# Designing a minibinder against a CNP1-like protein from Propionivibrio

The target is a CNP1-like family protein from Propionivibrio, possibly just one domain of it.

Target sequence: MPAYPKQGSLIAFPVGIRTDITFLIDGETLSVGKDGVIRYVLVIVSAQGARNVSFEGMRCQTGERRLYATGRSDGTWSMARSDQWVKVRGSRSSHHVELFLNYFCTIGAPAIVTPEAARRVLLKGGAVEGAR

The binder is an 80-residue helical miniprotein.

Starting sequence: MSYLVFDYTYEQLAKVLVKLEKQSPELYEKLVKSLVDDLIDDVAHDYSPDQIEEMAKSGEELSEERIDDGIAQIEELMKQ

In silico complex, binder last:
Amino acid sequence: MPAYPKQGSLIAFPVGIRTDITFLIDGETLSVGKDGVIRYVLVIVSAQGARNVSFEGMRCQTGERRLYATGRSDGTWSMARSDQWVKVRGSRSSHHVELFLNYFCTIGAPAIVTPEAARRVLLKGGAVEGAR
Amino acid sequence: MSYLVFDYTYEQLAKVLVKLEKQSPELYEKLVKSLVDDLIDDVAHDYSPDQIEEMAKSGEELSEERIDDGIAQIEELMKQ
């Protein structure tokens, strides 16, 4: 399990035209495993202050995502019981679609190979050139 | 399409789902079998009923009005 996200390591990314909801990725714990799975901590903060933390995985080859855990209000992880992968679907107003199309993946493969590369893409506001 | 119930934490969504299951078990069953919203789906699909009940006991209390509002939002989502 990753460390619970620290405020200073969170990187915001835009999702559609929504300005009332903040979507962030923890740049310090973002990884690409040997299995090709991108694992990331996602933080979503509503305009009303509801804060949701999750630990998730994404497969670029199949366009799937999985929930590993959700964060409790006391800052601990609650492990999901399901091991199911579901298709990344929806419009560009979906944050998973945004991450898939513009940040994490390029044509069936991870666009990022290191945490540093992932932070660079997020800080630049998306769109990754093909692999070198 | 993805509609998220952003004004609720996961623990608050668990409180909504516990009441929904008691109040409208047929709608709850339909929700568990469908994909309607990222946050609702995370709780409803990926956690067991026992885990959802435990989640519902933690975090800040949620007023009955906020719980009923959550149920109404789920009812509206399930009309599609």

The site consists mostly of strands and loops. The binder's N-terminal segment lies along target residues I21, F23, I44 and the stretch from S46 to N52. Its fourth helix and the residues just after it cover target R65 to T70 and S78 to Q84, with H95 and H96 nearby. All structures and binding effects here are inferred by computation, and none has been observed experimentally.

Each variant is compared with the parent sequence, meaning the best design up to that point. Changes are always in the binder.

## Helix 4 and the neighbouring loops

The first variant, T9→S + D38→E, is predicted to bind worse. Binder T9 rests against target A50, whereas serine, one methyl group smaller, only brushes that area. On helix 4, the longer E38 reaches target H96 and hydrogen-bonds to it, where D38 hardly made contact. Either change could be responsible, but the added hydrogen bond does not make the pair worthwhile.

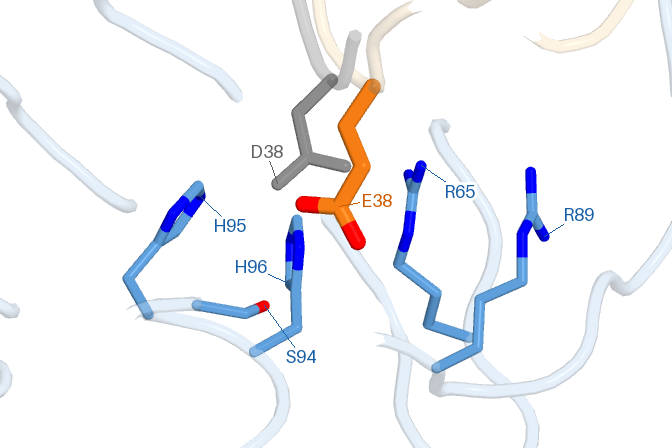
D38→E near target R65, H95 and H96, with the old side chain gray, the new one orange and target residues blue, as in every close-up. In every panel, a dashed line is a polar contact in that particular model; the text goes by what most predictions agree on, which may be fewer bonds.

With Y47→H, the modelled interaction gets weaker. In the loop after helix 4, binder Y47 lies against target T70, S78, M79 and A80, and hydrogen-bonds to T70 and to the backbones of both T70 and S78. Histidine keeps only glancing contacts. It is probably too short to fill this space and reach the same polar partners.

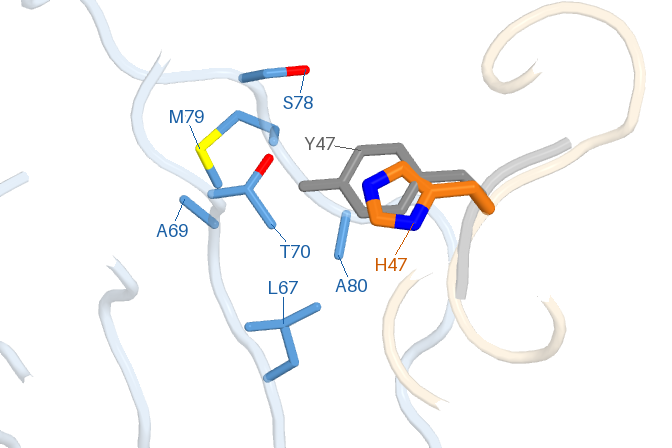
Y47→H among target L67, T70, S78, M79 and A80.

D46→N + Y47→R is predicted to impair binding. In the parent sequence, D46 touches target L67, hydrogen-bonds to S82 and pairs its backbone with that of R81 and S82. Neither new residue keeps a lasting contact, and the binder moves to a different pose. Losing the tyrosine is a plausible cause, given the histidine result, though N46 may contribute.

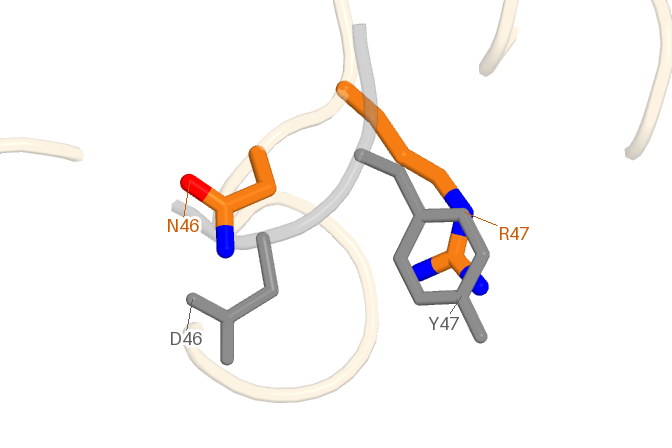
D46→N + Y47→R, with the old binder overlaid on the new pose and no target residues close enough to draw.

D38→A + D46→Y is predicted to improve binding. Y46 keeps the backbone pairing with target R81 and S82, spreads its ring across R66, L67, A80 and S82, and hydrogen-bonds to the Q84 backbone. A38 gives up only faint contacts. Elsewhere, binder L35 meets target V86 and binder S48 meets R81. The broad aromatic contact is an attractive explanation, but neither change is tested alone. Both enter the parent sequence.

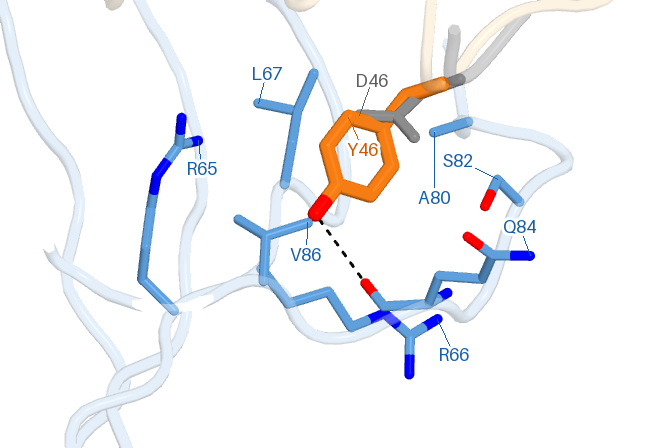
D46→Y with target R66, L67, A80, S82 and Q84.

## The N-terminal segment along target I21 to N52

F6→Y is predicted to be very harmful. In helix 1, binder F6 leans on target I21 while its backbone hydrogen-bonds to S46. Tyrosine adds just a hydroxyl, yet the variant cannot be placed reliably on the target. That hydroxyl may be hard to fit or hydrate beside this hydrophobic patch, although there is no dependable structure to check.

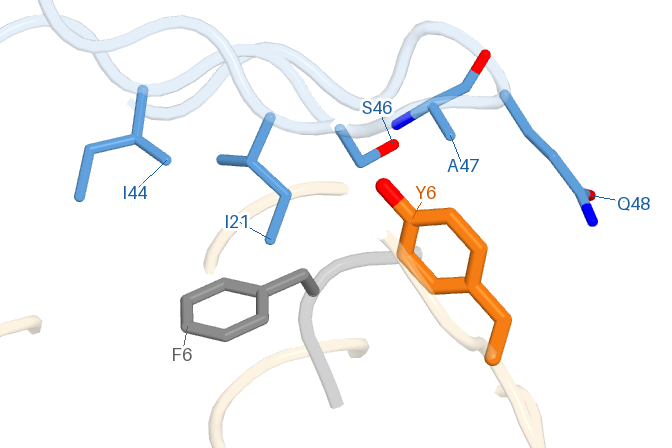
F6→Y overlaid on the parent pose, near target I21, I44 and S46.

For T9→N, the modelled interaction gets much weaker. Binder T9 only skims target A50, R51 and N52 in this parent sequence, so its contacts do not explain why asparagine leaves the binding mode uncertain. Threonine may help shape the loop between binder Y8 and Y10, whose backbones both hydrogen-bond to target N52 in the starting design.

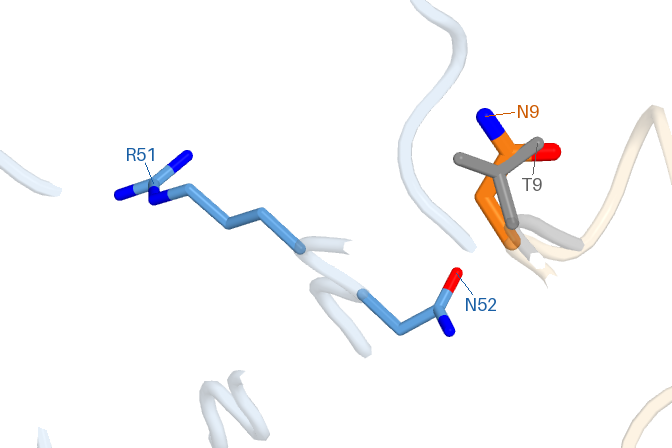
T9→N overlaid on the parent pose, beside target R51 and N52.

Y10→I + S48→G is predicted to bind far worse, and no trustworthy complex emerges. Binder Y10, in helix 2, normally lies against target N52 and T70, while S48 touches R81. Isoleucine replaces a flat ring with a branched side chain, and glycine removes a side chain and loosens a loop. The two effects cannot be separated.

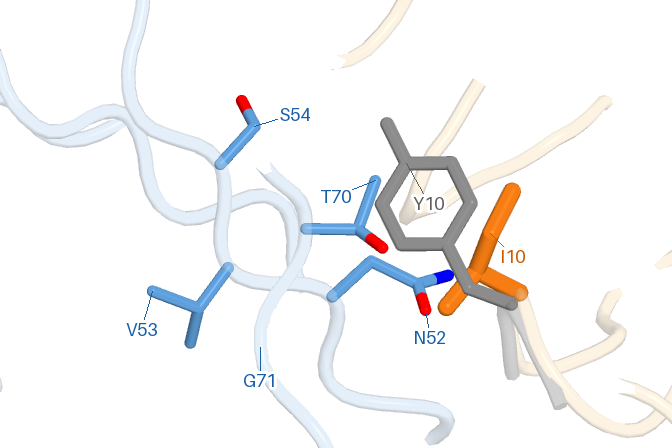
Y10→I overlaid on the parent pose, near target N52, V53 and T70.

Y10→W is predicted to impair binding. Tryptophan retains the backbone hydrogen bond to target N52 and the contacts with N52 and T70, and even adds a hydrogen bond to the V53 backbone. Nothing in those contacts accounts for the loss. The larger ring may simply fit less comfortably.

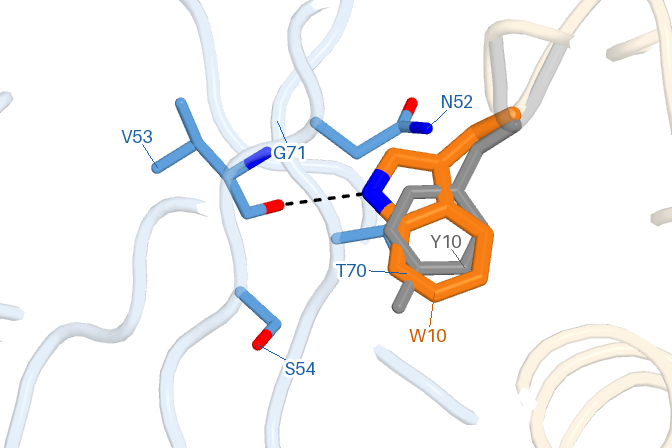
Y10→W with target N52, V53, S54 and T70.

The variant F6→Q + T9→I is predicted to bind much worse. Glutamine puts a polar amide where the binder's phenyl ring met target I21, and isoleucine removes the threonine hydroxyl from the loop beside R51 and N52. The resulting pose is too uncertain to interpret. Both positions have already proved sensitive individually, so either could be the cause.

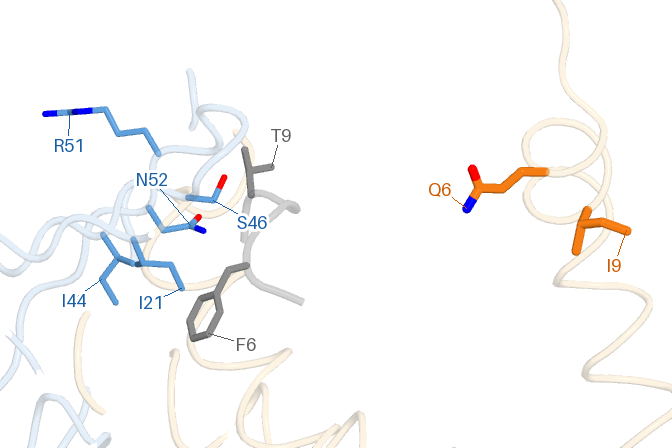
F6→Q + T9→I overlaid on the parent pose, near target I21, I44, S46, R51 and N52.

## The R65 patch and the first helix

With D42→N, the modelled interaction gets stronger. Binder D42, on helix 4, forms a salt bridge with target R65. Asparagine replaces this with a hydrogen bond and also rests against L67, while the binder's F6 and S48 lose their contacts with target I21 and R81.

Why would giving up a salt bridge help? In the starting design, D42 also sits close to the negatively charged target E56. A neutral amide plausibly keeps R65 engaged without that repulsion, and costs less to strip of water. N42 joins the parent sequence.

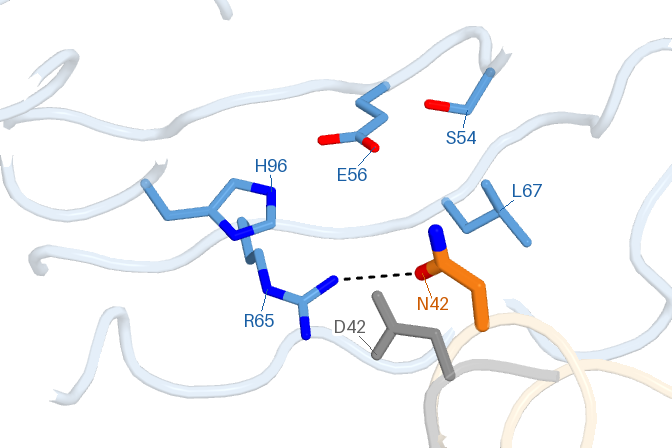
D42→N among target E56, R65 and L67.

Y3→W is predicted to leave binding about the same. Binder Y3 only grazes target R18, and tryptophan finds no consistent partner. This end of helix 1 seems too peripheral for a bigger ring to matter, and the parent sequence keeps Y3.

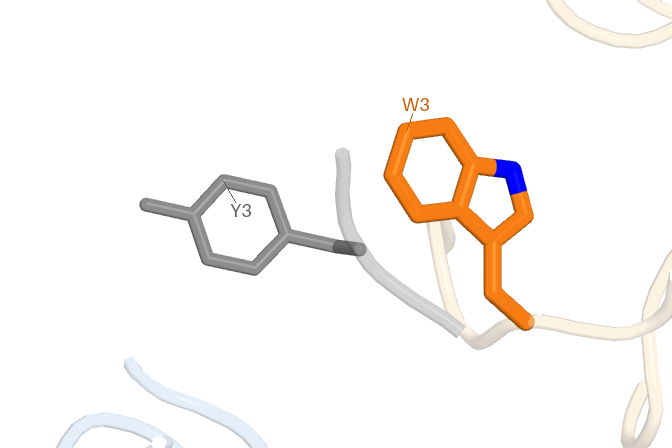
Y3→W, with the old binder overlaid on the new pose and no target residues close enough to draw.

D7→E + D50→E is predicted to be strongly harmful. Binder D7 hydrogen-bonds to target S46 and sits against Q48, but here E7 loses that bond and only brushes Q48 and A50. Position 50, in helix 5, stays off the target with either side chain. Binder F6 gains contacts with I21 and I44, and binder D37 bonds to target S94, to no avail. The lost S46 bond may matter, but an indirect effect of E50 is also possible.

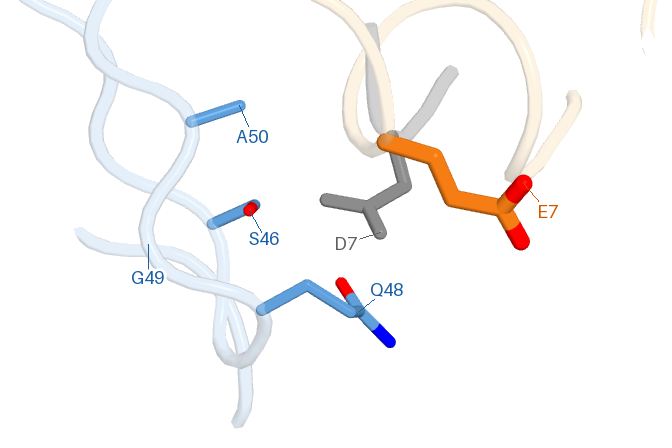
D7→E beside target S46, Q48, G49 and A50.

F6→E + D7→E is predicted to bind worse. E6 makes a salt bridge with target R18, touches I21 and hydrogen-bonds through its backbone to S46, more than F6 does in this parent sequence. E7, however, again lacks the S46 bond and the close Q48 contact of D7. The new ion pair may not repay that loss, or the cost of placing a charge beside I21.

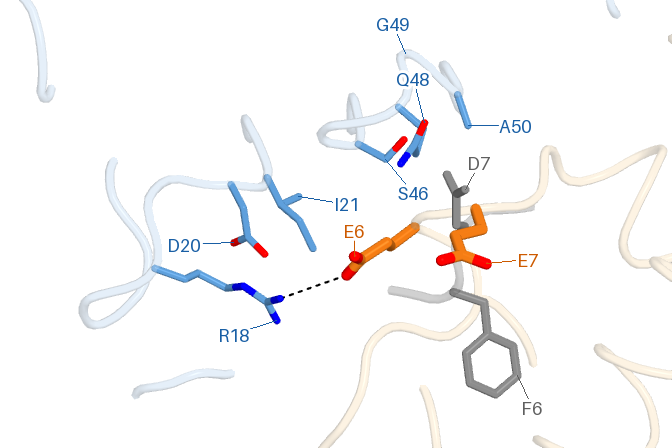
F6→E + D7→E with target R18, I21, S46 and Q48.

V5→L + Y46→F is predicted to be harmless, with no clear gain. Position 5 remains away from the target. F46 keeps the backbone pairing and the contacts with target R66, L67 and S82, trading A80 and Q84 for V86. Binder F6 also settles against I21, F23 and I44. The hydrogen bond to Q84 disappears, suggesting that the ring at 46 matters more than its hydroxyl. The parent sequence is unchanged.

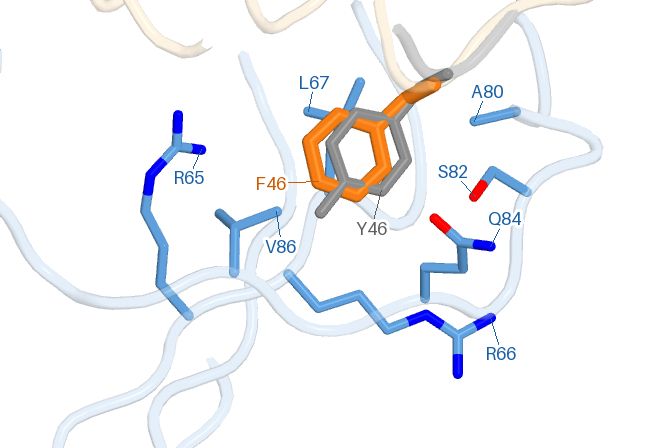
Y46→F among target R66, L67, S82, Q84 and V86.

## The flanks of helix 4 and the Q48 loop

Q51→N is predicted to impair binding severely. From helix 5, binder Q51 hydrogen-bonds to the target M79 backbone and lies against R81. Asparagine offers the same amide on a side chain one carbon shorter, and the model no longer settles on a credible complex. Reach is the likely issue, since a backbone partner has little freedom to move closer.

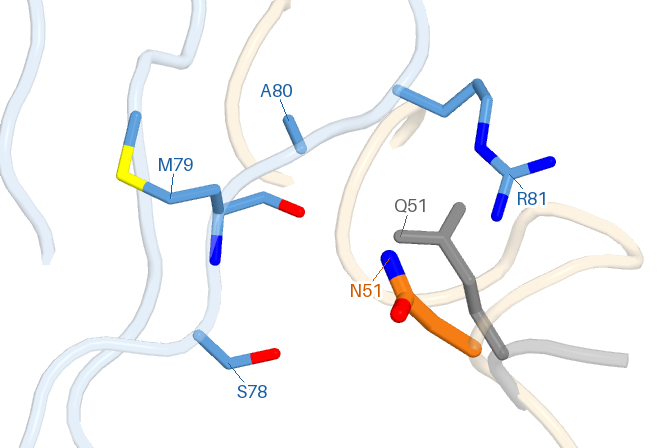
Q51→N overlaid on the parent pose, beside target M79, A80 and R81.

With T9→I + L35→V, the modelled interaction gets far weaker, again without a reliable pose. Binder L35, in the loop before helix 4, touches target V86 and R89, which a shorter valine may miss. T9 makes only light contact, but every variant replacing it has fared worse. That makes it a suspect without clearing V35.

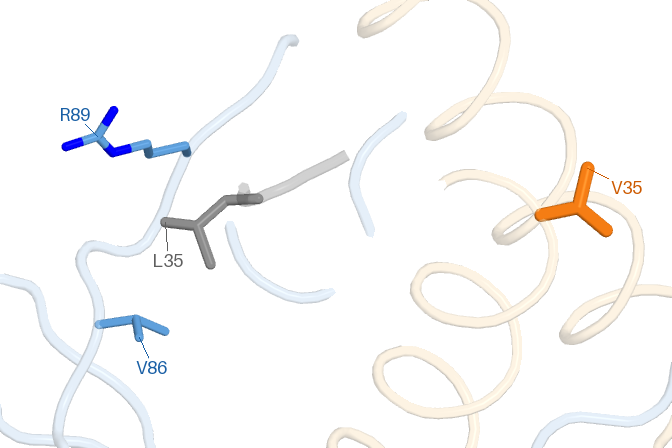
L35→V overlaid on the parent pose, near target V86 and R89.

A38→L is predicted to be harmful. Alanine sits just at the edge of target R65, H95 and H96. Leucine presses against both histidines, while binder L35 loses its contact with V86. A larger side chain here may nudge helix 4 out of position, which would also fit the earlier variant containing E38.

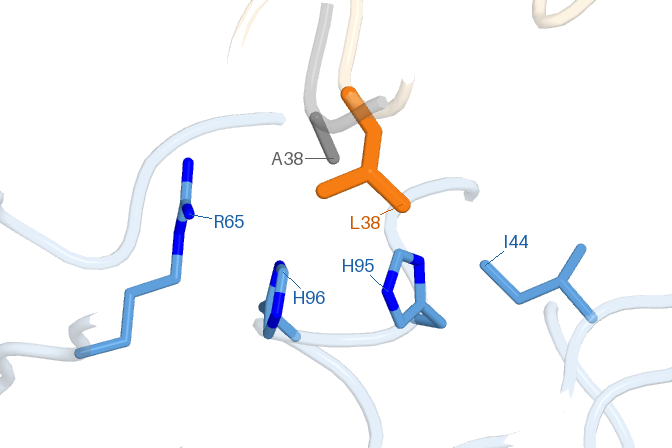
A38→L near target R65, H95 and H96.

D7→E + L35→P is predicted to bind better. This time E7 keeps the hydrogen bond to target S46 and the contact with Q48, and adds hydrogen bonds to the A47 and Q48 backbones. Binder F6 nestles against I21, F23 and I44. P35 gives up the leucine's contacts with V86 and R89, though proline may stiffen the loop.

E7 also appeared in two variants that fared worse, so its value seems to depend on the rest of the binder. Neither change can take sole credit, and both pass into the parent sequence.

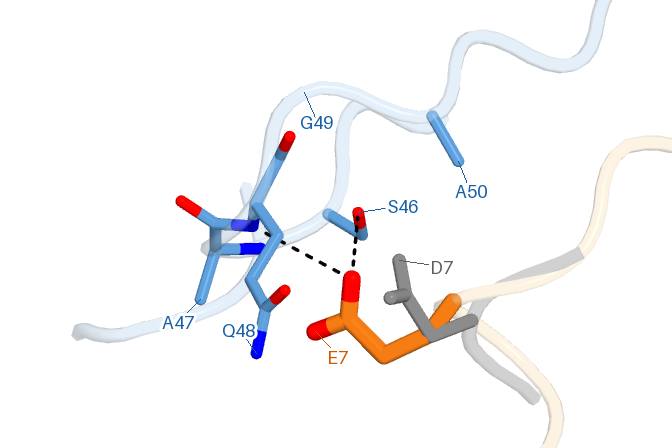
D7→E with target S46, A47 and Q48.

E7→K + Y46→W is predicted to bind much worse. Lysine reverses the charge and loses all of E7's contacts with target S46, A47 and Q48. W46 preserves the backbone pairing and the Q84 hydrogen bond, exchanging contacts with A80 and Q84 for R65 and V86. Binder E11 and Q51 gain contacts with target R72 and R81, respectively, while F6 loses one with H95. The vanished network at position 7 is the more obvious explanation, but tryptophan is never tested alone.

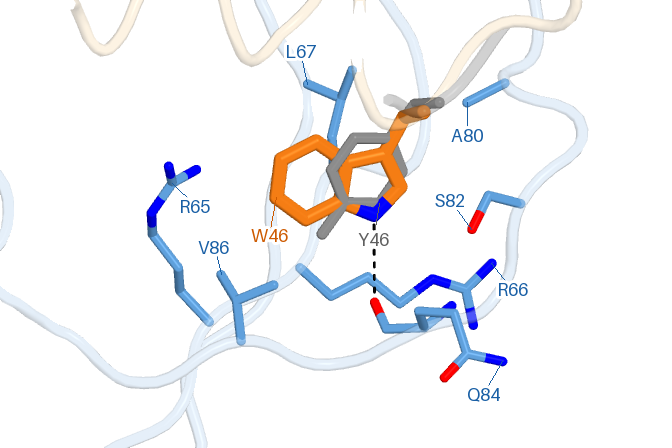
Y46→W among target R65, R66, L67, S82, Q84 and V86.

## What the target wants from a binder

The best design carries D7→E + L35→P + D38→A + D42→N + D46→Y. It is predicted to bind far better than the starting sequence, and its interface is modelled with confidence.

Final sequence: MSYLVFEYTYEQLAKVLVKLEKQSPELYEKLVKSPVDALIDNVAHYYSPDQIEEMAKSGEELSEERIDDGIAQIEELMKQ

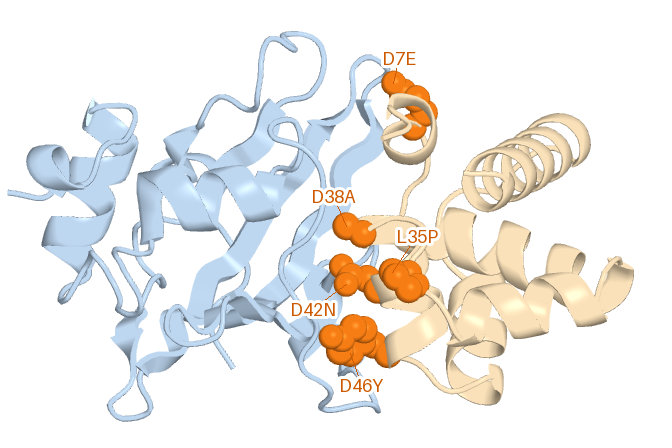
The final complex, with the target pale blue, the binder pale orange and side chains that differ from the start as orange spheres.

At the end of helix 4, the predictions favor two neighbouring aromatic residues. Binder position 46 suits tyrosine or phenylalanine, lying across target R66, L67 and S82 while its backbone pairs with the target's. Position 47 suits tyrosine, which both fills the space by T70 and S78 to A80 and hydrogen-bonds there. Around them, the models prefer neutral asparagine at 42 facing R65, glutamine at 51 to reach the M79 backbone, and a small residue at 38.

In the N-terminal segment, they favor phenylalanine at 6 against target I21, F23 and I44, and an acidic residue at 7 that can hydrogen-bond to S46. Glutamate there is favored only in the variant that also has proline at 35. Threonine at 9 and tyrosine at 10 are best kept, along with the backbone bonds from binder positions 8 and 10 to target N52.

The predictions argue against polar groups at 6, shorter side chains at 47 or 51, bulk at 38 and, less certainly, a positive charge at 7. Extra contacts alone are a poor guide, since W10 and L38 both add some and are predicted to weaken binding.